A nanobody that grips this target has to satisfy two kinds of chemistry at once. The target is ArsD, a bacterial arsenite efflux transporter metallochaperone, and the site combines an edge of β-strand, the end of a helix and the loop after it. Greasy side chains sit right beside acidic and basic ones, so a binder needs oily surface in some places and well-placed charge or hydrogen bonds in others.

Everything below is computed: both the structures and the verdicts come from a model that predicts complexes and judges their interfaces, and no binding has been measured.

The target's sequence: MSKVSLYEPAMCCDTGVCGPGVDTELLRVSSIIQTLEKTDGVEVERFNLTGNPGAFVENAKIGELLQSKGADILPVVLLDGEIVKMAGYPSNEEFSVYTGINFSEGKKEQQANNCCSPSSGCC

The starting nanobody's sequence: EVQLVESGGGLVQPGGSLRLSCAASGSIGSINREAWYRQAPGKGRELVAGIARSGRTSYADSVKGRFTISRDNAKNTLYLQMNSLRPEDTAVYYCAFLIPDYSLGRPVLYWGQGTLVTVSS

Folding the sequences together gives this model.
């Protein structure tokens, strides 16, 4: 079983489309995570500083990185507890190598995000 | 500096076999994952087989039972044994290694140059 853990920076919502226009990289990553959640033999978890601050404290490697390097090291990906990516999201090929699942298709599917509706100026 | 060199490609008839090799040159640390990819003409690159540090293997559905990934840690060489080859297996095959890059302080995915496999009568 492969375990993939994604630690993301603070976001208005899980899709991160609160900025100017649609972030196609976040849409791509969200699609990959959905596929992994449906896949036997792969365990996936996703945390961000806004929704899951406790997870960043509970993992000593992540906590130490944040304390020493700041939030600019996010996103961070762990594969079986080992850091395999920092300061950027993995490519489709990288996710495929991590998990053994083929993600090298040229989908151009984008999902419009309507989840960011902050009363406090999220983003 | 790490370089990956594939070899063993060629022309083979349907039903035939080939063994691909991927040799890593340079000083490499602990390898996290190794994989074979292929890219058929006009198509995107797809994962064919992978092997984890633990030795656990994975295969694309289209090659299960026909292809076997293996590795020789002493030689830092990754292999792909391809049996019962079909015309649809025609592609450029690439190896990929997830290797620590000590300059960057994190693992990096390294790619080979590719080796052509043609399955045709």
């Amino acid at each position: 079983m492969s375990k993939v853990s994604l630690y993301e920076p603070a976001m208005c919502c899980d899709t991160g489309v609160c900025g100017p226009g649609v972030d196609t990289e976040l849409l791509r990553v969200s699609s990959i995570i959905q596929t992994l959640e449906k896949t036997d033999g792969v365990e996936v978890e996703r945390f961000n500083l806004t929704g899951n601050p406790g997870a960043f404290v509970e993992n000593a490697k992540i906590g130490e990185l944040l304390q020493s390097k700041g939030a600019d090291i996010l996103p961070v990906v762990l594969l079986d507890g080992e850091i395999v990516k920092m300061a950027g999201y993995p490519s489709n090929e990288e996710f495929s190598v991590y998990t053994g699942i083929n993600f090298s298709e040229g989908k151009k599917e984008q999902q419009a995000n309507n989840c960011c509706s902050p009363s406090s100026g999220c983003c | 500096e790490v370089q990956l060199v594939e070899s063993g490609g060629g022309l083979v008839q349907p039903g035939g076999s080939l063994r691909l090799s991927c040799a890593a040159s340079g000083s490499i640390g602990s390898i996290n994952r190794e994989a074979w990819y292929r890219q058929a003409p006009g198509k995107g690159r797809e994962l064919v087989a992978g092997i984890a540090r633990s030795g656990r293997t994975s295969y694309a559905d289209s090659v299960k039972g026909r292809f076997t990934i293996s590795r020789d840690n002493a030689k830092n060489t990754l292999y792909l044994q391809m049996n019962s080859l079909r015309p649809e297996d025609t592609a450029v095959y690439y190896c990929a290694f997830l290797i620590p890059d000590y300059s960057l302080g994190r693992p990096v995915l390294y790619w080979g140059q590719g080796t052509l496999v043609t399955v045709s009568s």

On the target, the strand offers Leu79, Glu82, Ile83, Val84, Lys85 and Met86, the helix offers Glu93, Glu94, Val97 and Tyr98, and the loop offers Gly100 and Asn102. In the starting model, the binder's Arg33 and Asn32 (CDR1) meet the strand and helix, Arg53 (CDR2) pairs with Glu82, and CDR3 lays Leu98, Arg106, Pro107 and Leu109 across the greasy parts. Each mutant below is compared with the best design so far.

## R33Y

What happens when Arg33, in CDR1, becomes tyrosine? The change is predicted to diminish binding severely, and the starting design stays the best so far. Arg33 is modelled in a salt bridge with the target's Asp80, hydrogen bonds to Ser2 and to the backbone of Tyr98, and packing against Leu79 and Val97. With Tyr33 the model no longer settles on a placement it trusts. A likely reason is that tyrosine has no positive charge to offer Asp80.

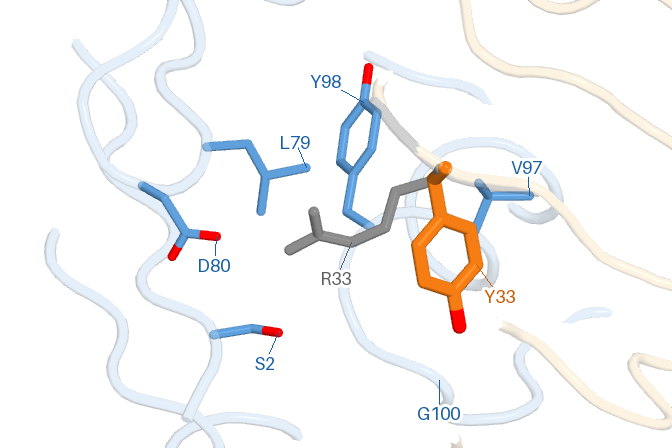
The R33Y change, with the old side chain in gray, the new one in orange and the target's Ser2, Leu79, Asp80, Val97, Tyr98 and Gly100 in blue. These views use one predicted model apiece and draw its polar contacts as dashes; a bond that most other predictions lack is treated as absent in the text.

## R106L

Arg106 sits in CDR3. What does leucine do there? It is predicted to boost binding, and R106L is carried forward. Both side chains pack against the target's Met86, so the contact itself survives. Perhaps an uncharged side chain simply suits Met86 better than a charged one. Asn32 also gains a hydrogen bond to the backbone of Leu79, which may contribute.

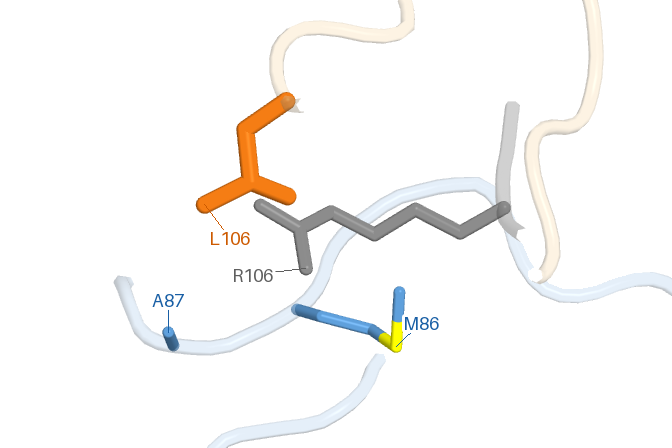
The R106L change beside the target's Met86 and Ala87, with the old binder laid onto the new pose.

## L109G

Can Leu109, late in CDR3, be cut back to glycine? Predicted binding falls sharply, and the best design so far is unchanged. Leu109 rests against the target's Glu94 and Val97 on the helix. Glycine has no side chain to fill that space, which probably explains why the model loses confidence in any arrangement of the two proteins.

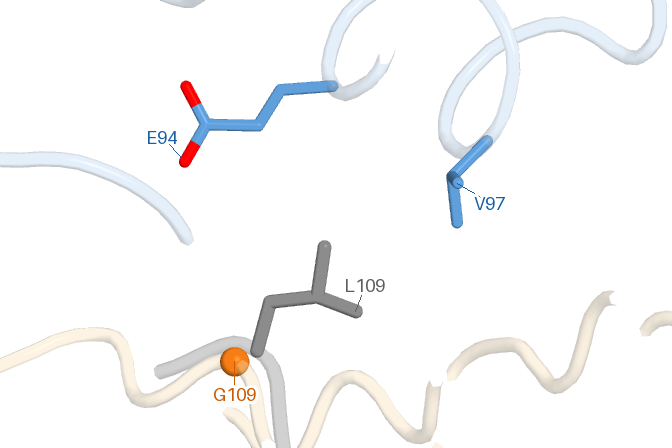
The L109G change next to the target's Glu94 and Val97.

## Y102W

How does tryptophan compare with tyrosine at position 102, in the middle of CDR3? The change is predicted to leave binding about where it was, so it is not kept. Both aromatic rings pack on the target's Ile83. Elsewhere, Tyr37 and Leu98 lose their packing on Val97, yet the verdict hardly moves. One large aromatic seems to serve about as well as another here.

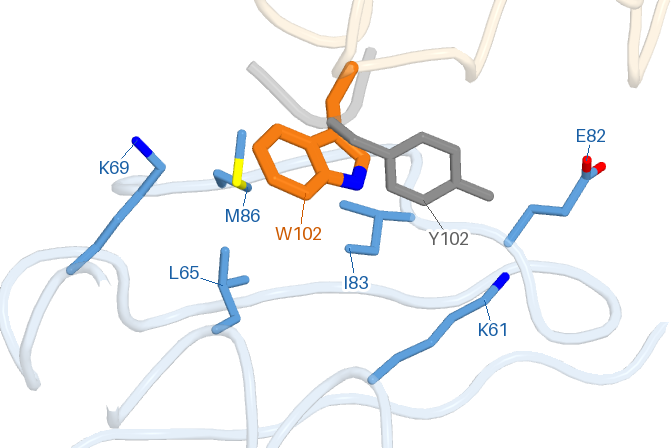
The Y102W change, with the target's Lys61, Leu65, Lys69, Glu82, Ile83 and Met86.

## E34Q/L106G

What if Glu34 in CDR1 becomes glutamine while Leu106 in CDR3 becomes glycine? The double mutant is predicted to bind about as well as the best design so far, which stays in place. Position 34 has no steady contact with the target before or after. At 106, glycine all but gives up the packing on Met86. That hints that R106L may have helped more by removing a charge than by adding grease, but the two changes came together, so one could be masking the other.

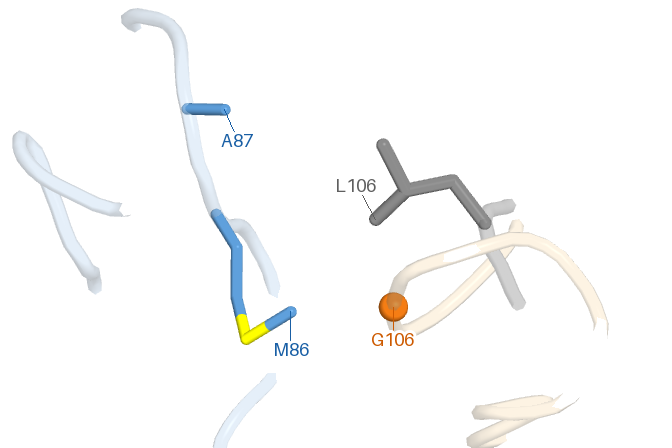
The L106G change near the target's Met86 and Ala87.

## L98M

Does methionine, another greasy side chain, do the job of Leu98 at the start of CDR3? It is expected to weaken binding, and leucine stays. Both residues pack on the target's Val84, Val97 and Tyr98, so the contacts do not explain the loss. Methionine is longer and more flexible, and the fit may suffer in ways a contact list misses.

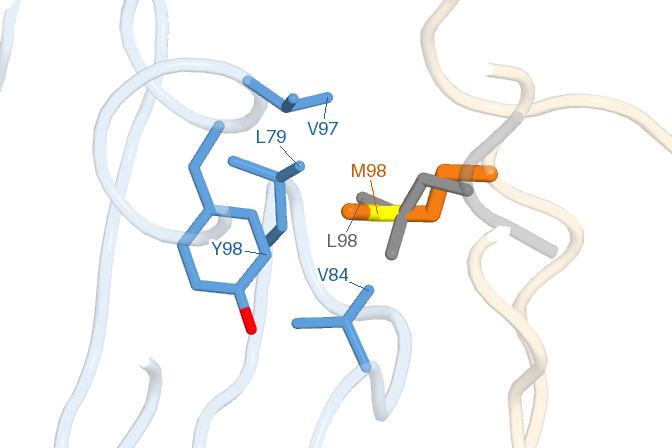
The L98M change among the target's Leu79, Val84, Val97 and Tyr98.

## P107R

What becomes of the design when Pro107 in CDR3 is replaced by arginine? Predicted binding drops steeply, and the change is dropped. In the best design so far Pro107 makes no steady contact, though in the starting model it packed on the target's Ile83 and Val84. The mutant yields no placement the model stands behind. A positive charge is probably unwelcome beside that greasy pair, with Lys85 also close by.

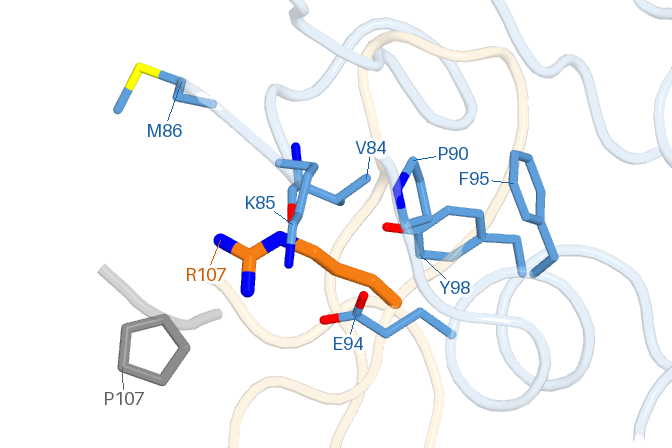
The P107R change laid onto the earlier pose, with the target's Val84, Lys85, Met86, Pro90, Glu94, Phe95 and Tyr98.

## N32R

Asn32 is in CDR1. Would arginine serve better there? The model says no: binding is predicted to weaken, and asparagine stays. Arg32 does form a salt bridge with the target's Glu82, where Asn32 had a hydrogen bond. But the packing on Leu79 and the hydrogen bond to its backbone disappear. Leu98 also loses Val84 and Val97, and Pro100 loses Glu82, while Leu106 gains Ile83. The new charge pair apparently does not repay those losses.

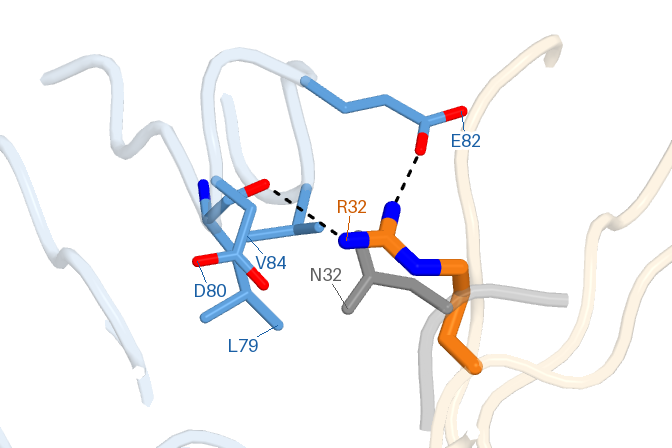
The N32R change with the target's Leu79, Asp80, Glu82 and Val84.

## L98F

And if Leu98 becomes phenylalanine, greasy but bulkier? Predicted binding falls by a wide margin, so leucine is retained. The model has no trusted pose for Phe98, and the packing on the target's Val84, Val97 and Tyr98 cannot be counted on. The ring is probably too large for the space leucine occupies. With methionine also falling short, this position looks sensitive to shape as well as greasiness.

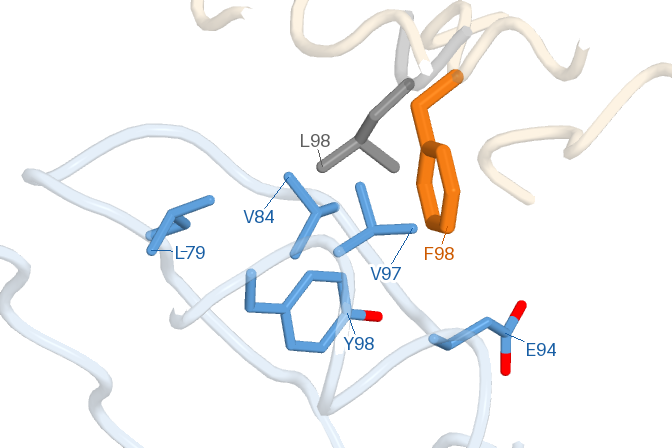
The L98F change with the target's Leu79, Val84, Glu94, Val97 and Tyr98.

## S58Q

What does a longer polar side chain do at Ser58, in CDR2? S58Q is predicted to make no real difference, and the best design so far stands. Gln58 packs on the target's Gly100, which Ser58 only grazes. Meanwhile Tyr37 and Leu98 lose packing on Val97, and Leu47 loses Asn102. The gain and the losses may roughly cancel.

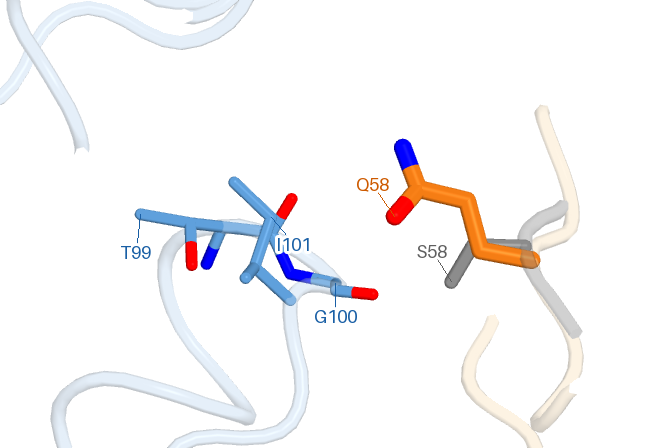
The S58Q change beside the target's Thr99, Gly100 and Ile101.

## R33F

Back at Arg33 in CDR1, how does phenylalanine fare? Binding is predicted to suffer badly, and arginine remains. Phe33 can supply neither the salt bridge to the target's Asp80 nor the hydrogen bonds to Ser2 and the backbone of Tyr98, and the model finds no arrangement it trusts. As with tyrosine, an aromatic ring seems unable to stand in for the charge.

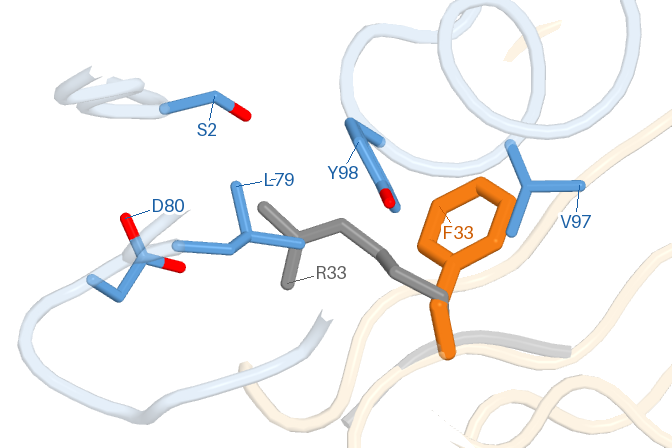
The R33F change laid onto the earlier pose, with the target's Ser2, Leu79, Asp80, Val97 and Tyr98.

## S30G

Does the small side chain of Ser30, in CDR1, matter? Trimming it to glycine is predicted to leave binding essentially level, and the change is not adopted. Ser30 only brushes the target's Glu82, and Gly30 makes no steady contact at all. There was little to lose.

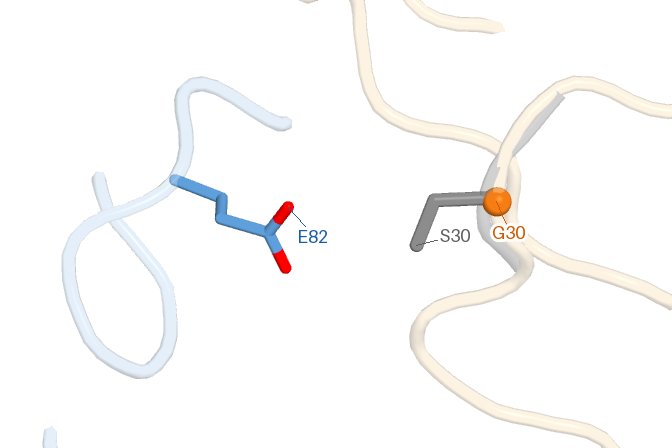
The S30G change near the target's Glu82.

## R33L/R56T

What if two arginines go at once, Arg33 in CDR1 to leucine and Arg56 in CDR2 to threonine? The pair is predicted to damage binding heavily, and both arginines stay. Arg33 holds the contacts described above, and Arg56 has a hydrogen bond to the target's Ser2. Neither replacement appears in a confident pose. The share of each is not separable here, though losing the charge at 33 fits the earlier results with tyrosine and phenylalanine.

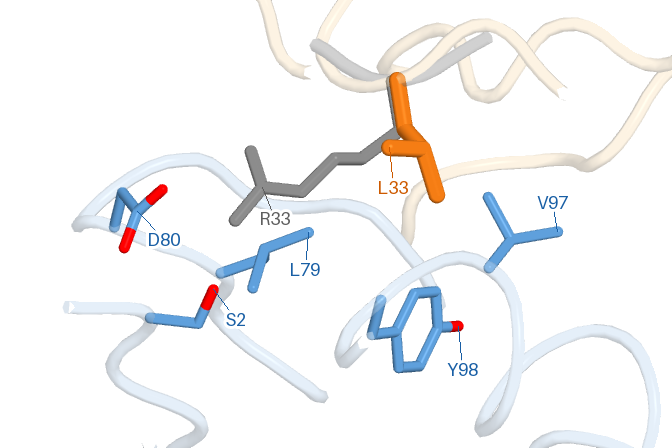
The R33L change laid onto the earlier pose, with the target's Ser2, Leu79, Asp80, Val97 and Tyr98.

## P107Y

Position 107 in CDR3 again: what does tyrosine do in place of proline? It is predicted to boost binding by a large step, and P107Y joins the best design so far. Where Pro107 had no steady contact, Tyr107 packs on the target's Glu82 and Val84 and pairs backbone to backbone with Ile83. Leu106 now also reaches Ile83 and Lys85. There is a price: Asn32 loses its hydrogen bonds to Glu82 and the backbone of Leu79, and Arg53 loses its salt bridge with Glu82. A large, uncharged aromatic probably suits this stretch of strand where arginine did not.

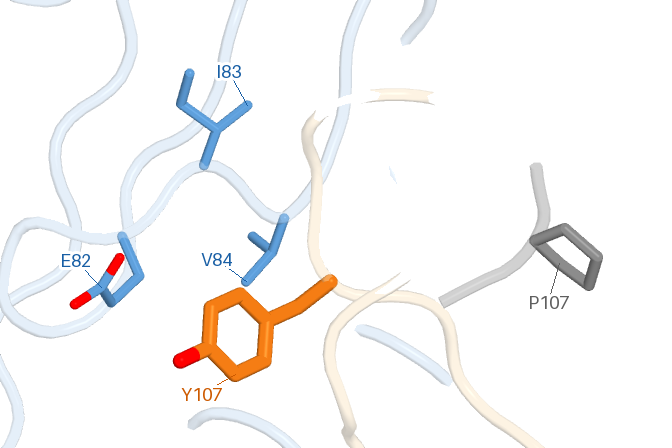
The P107Y change along the target's Glu82, Ile83 and Val84, with the old binder laid onto the new pose.

## S58F/P100F

What do two phenylalanines do, one replacing Ser58 in CDR2 and one replacing Pro100 in CDR3? Together they are predicted to boost binding further, and both are carried forward. Phe58 packs on the target's Gly100, as Ser58 already did, but with far more greasy surface. Phe100 makes no steady contact. Arg33 and Tyr37 gain hydrogen bonds to the backbone of Val97, and Arg53 regains its salt bridge with Glu82, while Tyr37 loses packing on Val97 and Arg45 loses a salt bridge with Glu93. Phe58 is the more obvious contributor, but no mutant tests either change alone.

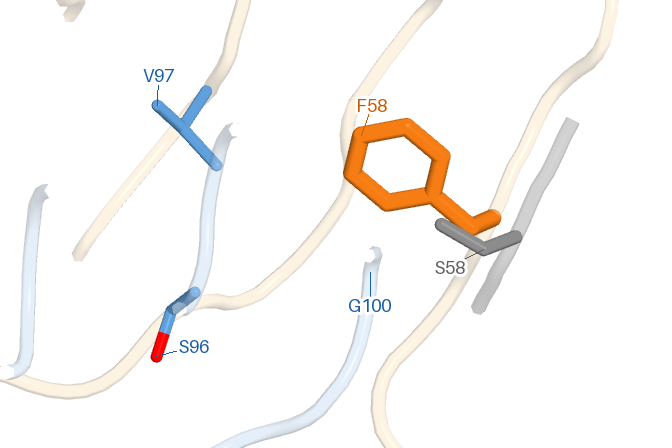
The S58F change by the target's Ser96, Val97 and Gly100.

## L109I

Is isoleucine as good as leucine at position 109 in CDR3? Predicted binding diminishes, and leucine is kept. Ile109 still packs on the target's Glu94 and Val97. Around it, Arg33 loses the backbone of Val97, Arg53 loses Glu82 and Arg56 swaps Ser2 for the backbone of Gly41, although Tyr37 regains packing on Val97 and Arg45 its salt bridge with Glu93. The differently branched side chain may disturb the fit.

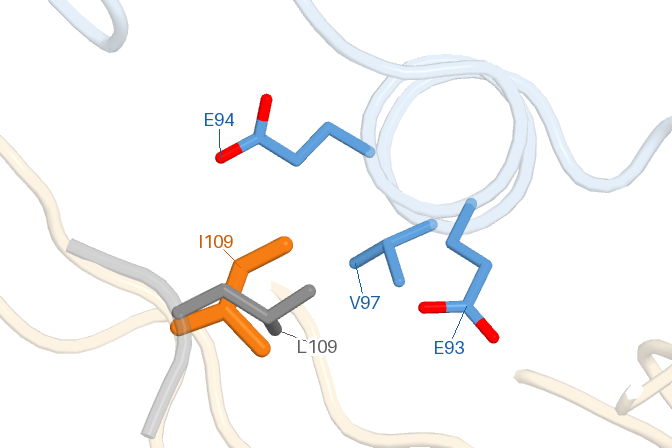
The L109I change with the target's Glu93, Glu94 and Val97.

## F58L/L106I

Can Phe58 in CDR2 become leucine while Leu106 in CDR3 becomes isoleucine? The double mutant is predicted to bind far less well, so neither change is kept. Leu58 still packs on the target's Gly100, and Ile106 keeps Ile83 and Met86 but loses Lys85. Arg33 loses its hydrogen bond to the backbone of Val97 and Arg56 its bond to Ser2, while Tyr37 gains packing on Val97. These shifts look modest beside so large a drop, and the blame cannot be divided between the two.

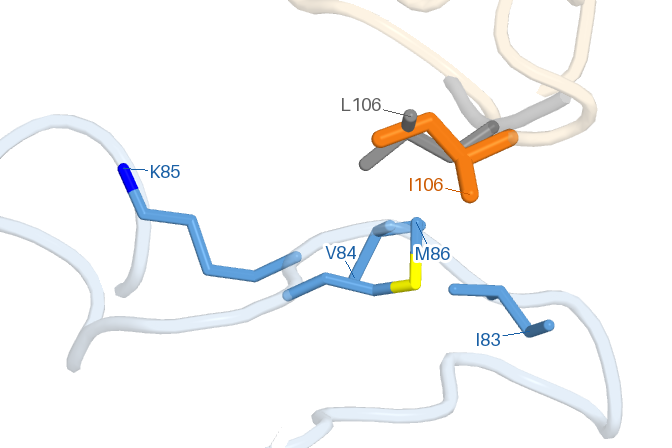
The L106I change with the target's Ile83, Val84, Lys85 and Met86.

## L98R/L106P

What follows if two CDR3 leucines change, Leu98 to arginine and Leu106 to proline? Binding is predicted to collapse, and the best design so far is untouched. Leu98 packs on the target's Tyr98, and Leu106 on Ile83, Lys85 and Met86. The model vouches for no pose of the mutant. Putting a charge in a greasy contact and shrinking another side chain are both plausible causes, and they cannot be told apart here.

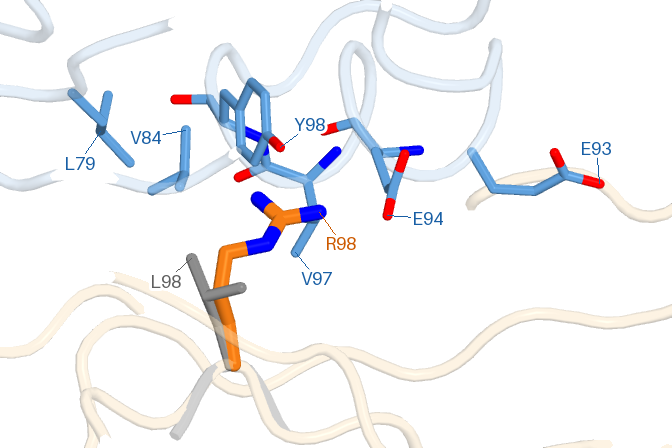
The L98R change laid onto the earlier pose, with the target's Leu79, Val84, Glu93, Glu94, Val97 and Tyr98.

## What this target wants from a binder

The overall best design carries R106L, P107Y, S58F and P100F, and is predicted to bind far better than the starting one.

The final nanobody's sequence: EVQLVESGGGLVQPGGSLRLSCAASGSIGSINREAWYRQAPGKGRELVAGIARSGRTFYADSVKGRFTISRDNAKNTLYLQMNSLRPEDTAVYYCAFLIFDYSLGLYVLYWGQGTLVTVSS

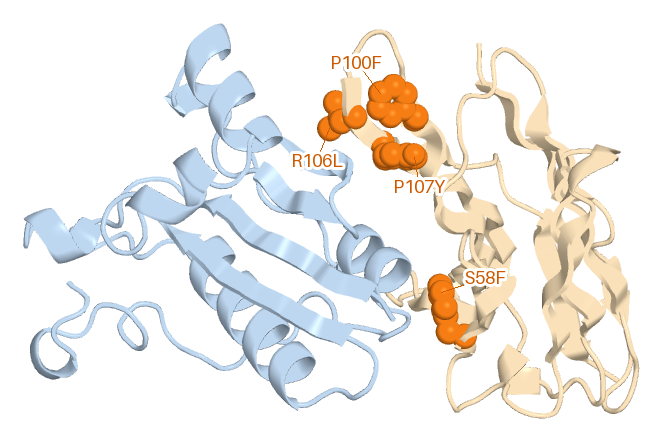
The whole final complex, with the target in pale blue, the binder in pale orange and the side chains that differ from the start as orange spheres.

The predictions favor arginine at 33, reaching Ser2 and the helix end. Tyrosine and phenylalanine both fail there, and leucine fails alongside R56T. They favor leucine at 98 and 109, against the helix: every replacement tried at either position scores lower, even close relatives, although arginine at 98 was tested only with L106P.

Along the strand, position 107 wants a large, uncharged aromatic. Tyrosine far outdoes proline, and arginine does great harm. At 106, leucine is preferred to arginine. Glycine came out level in an earlier background, paired with E34Q, so the need for grease there is less certain. Phenylalanine at 58, over Gly100, looks favorable, but it was only ever changed together with another residue.

Asn32 is preferred to arginine, even though its own hydrogen bonds are gone from the final model. Positions 30 and 102 appear tolerant of the single changes tried.

The main things to avoid are a new positive charge facing Ile83 and Val84, the loss of the charge at 33, and the assumption that one greasy side chain can replace another. Here, shape seems to count as much as oiliness.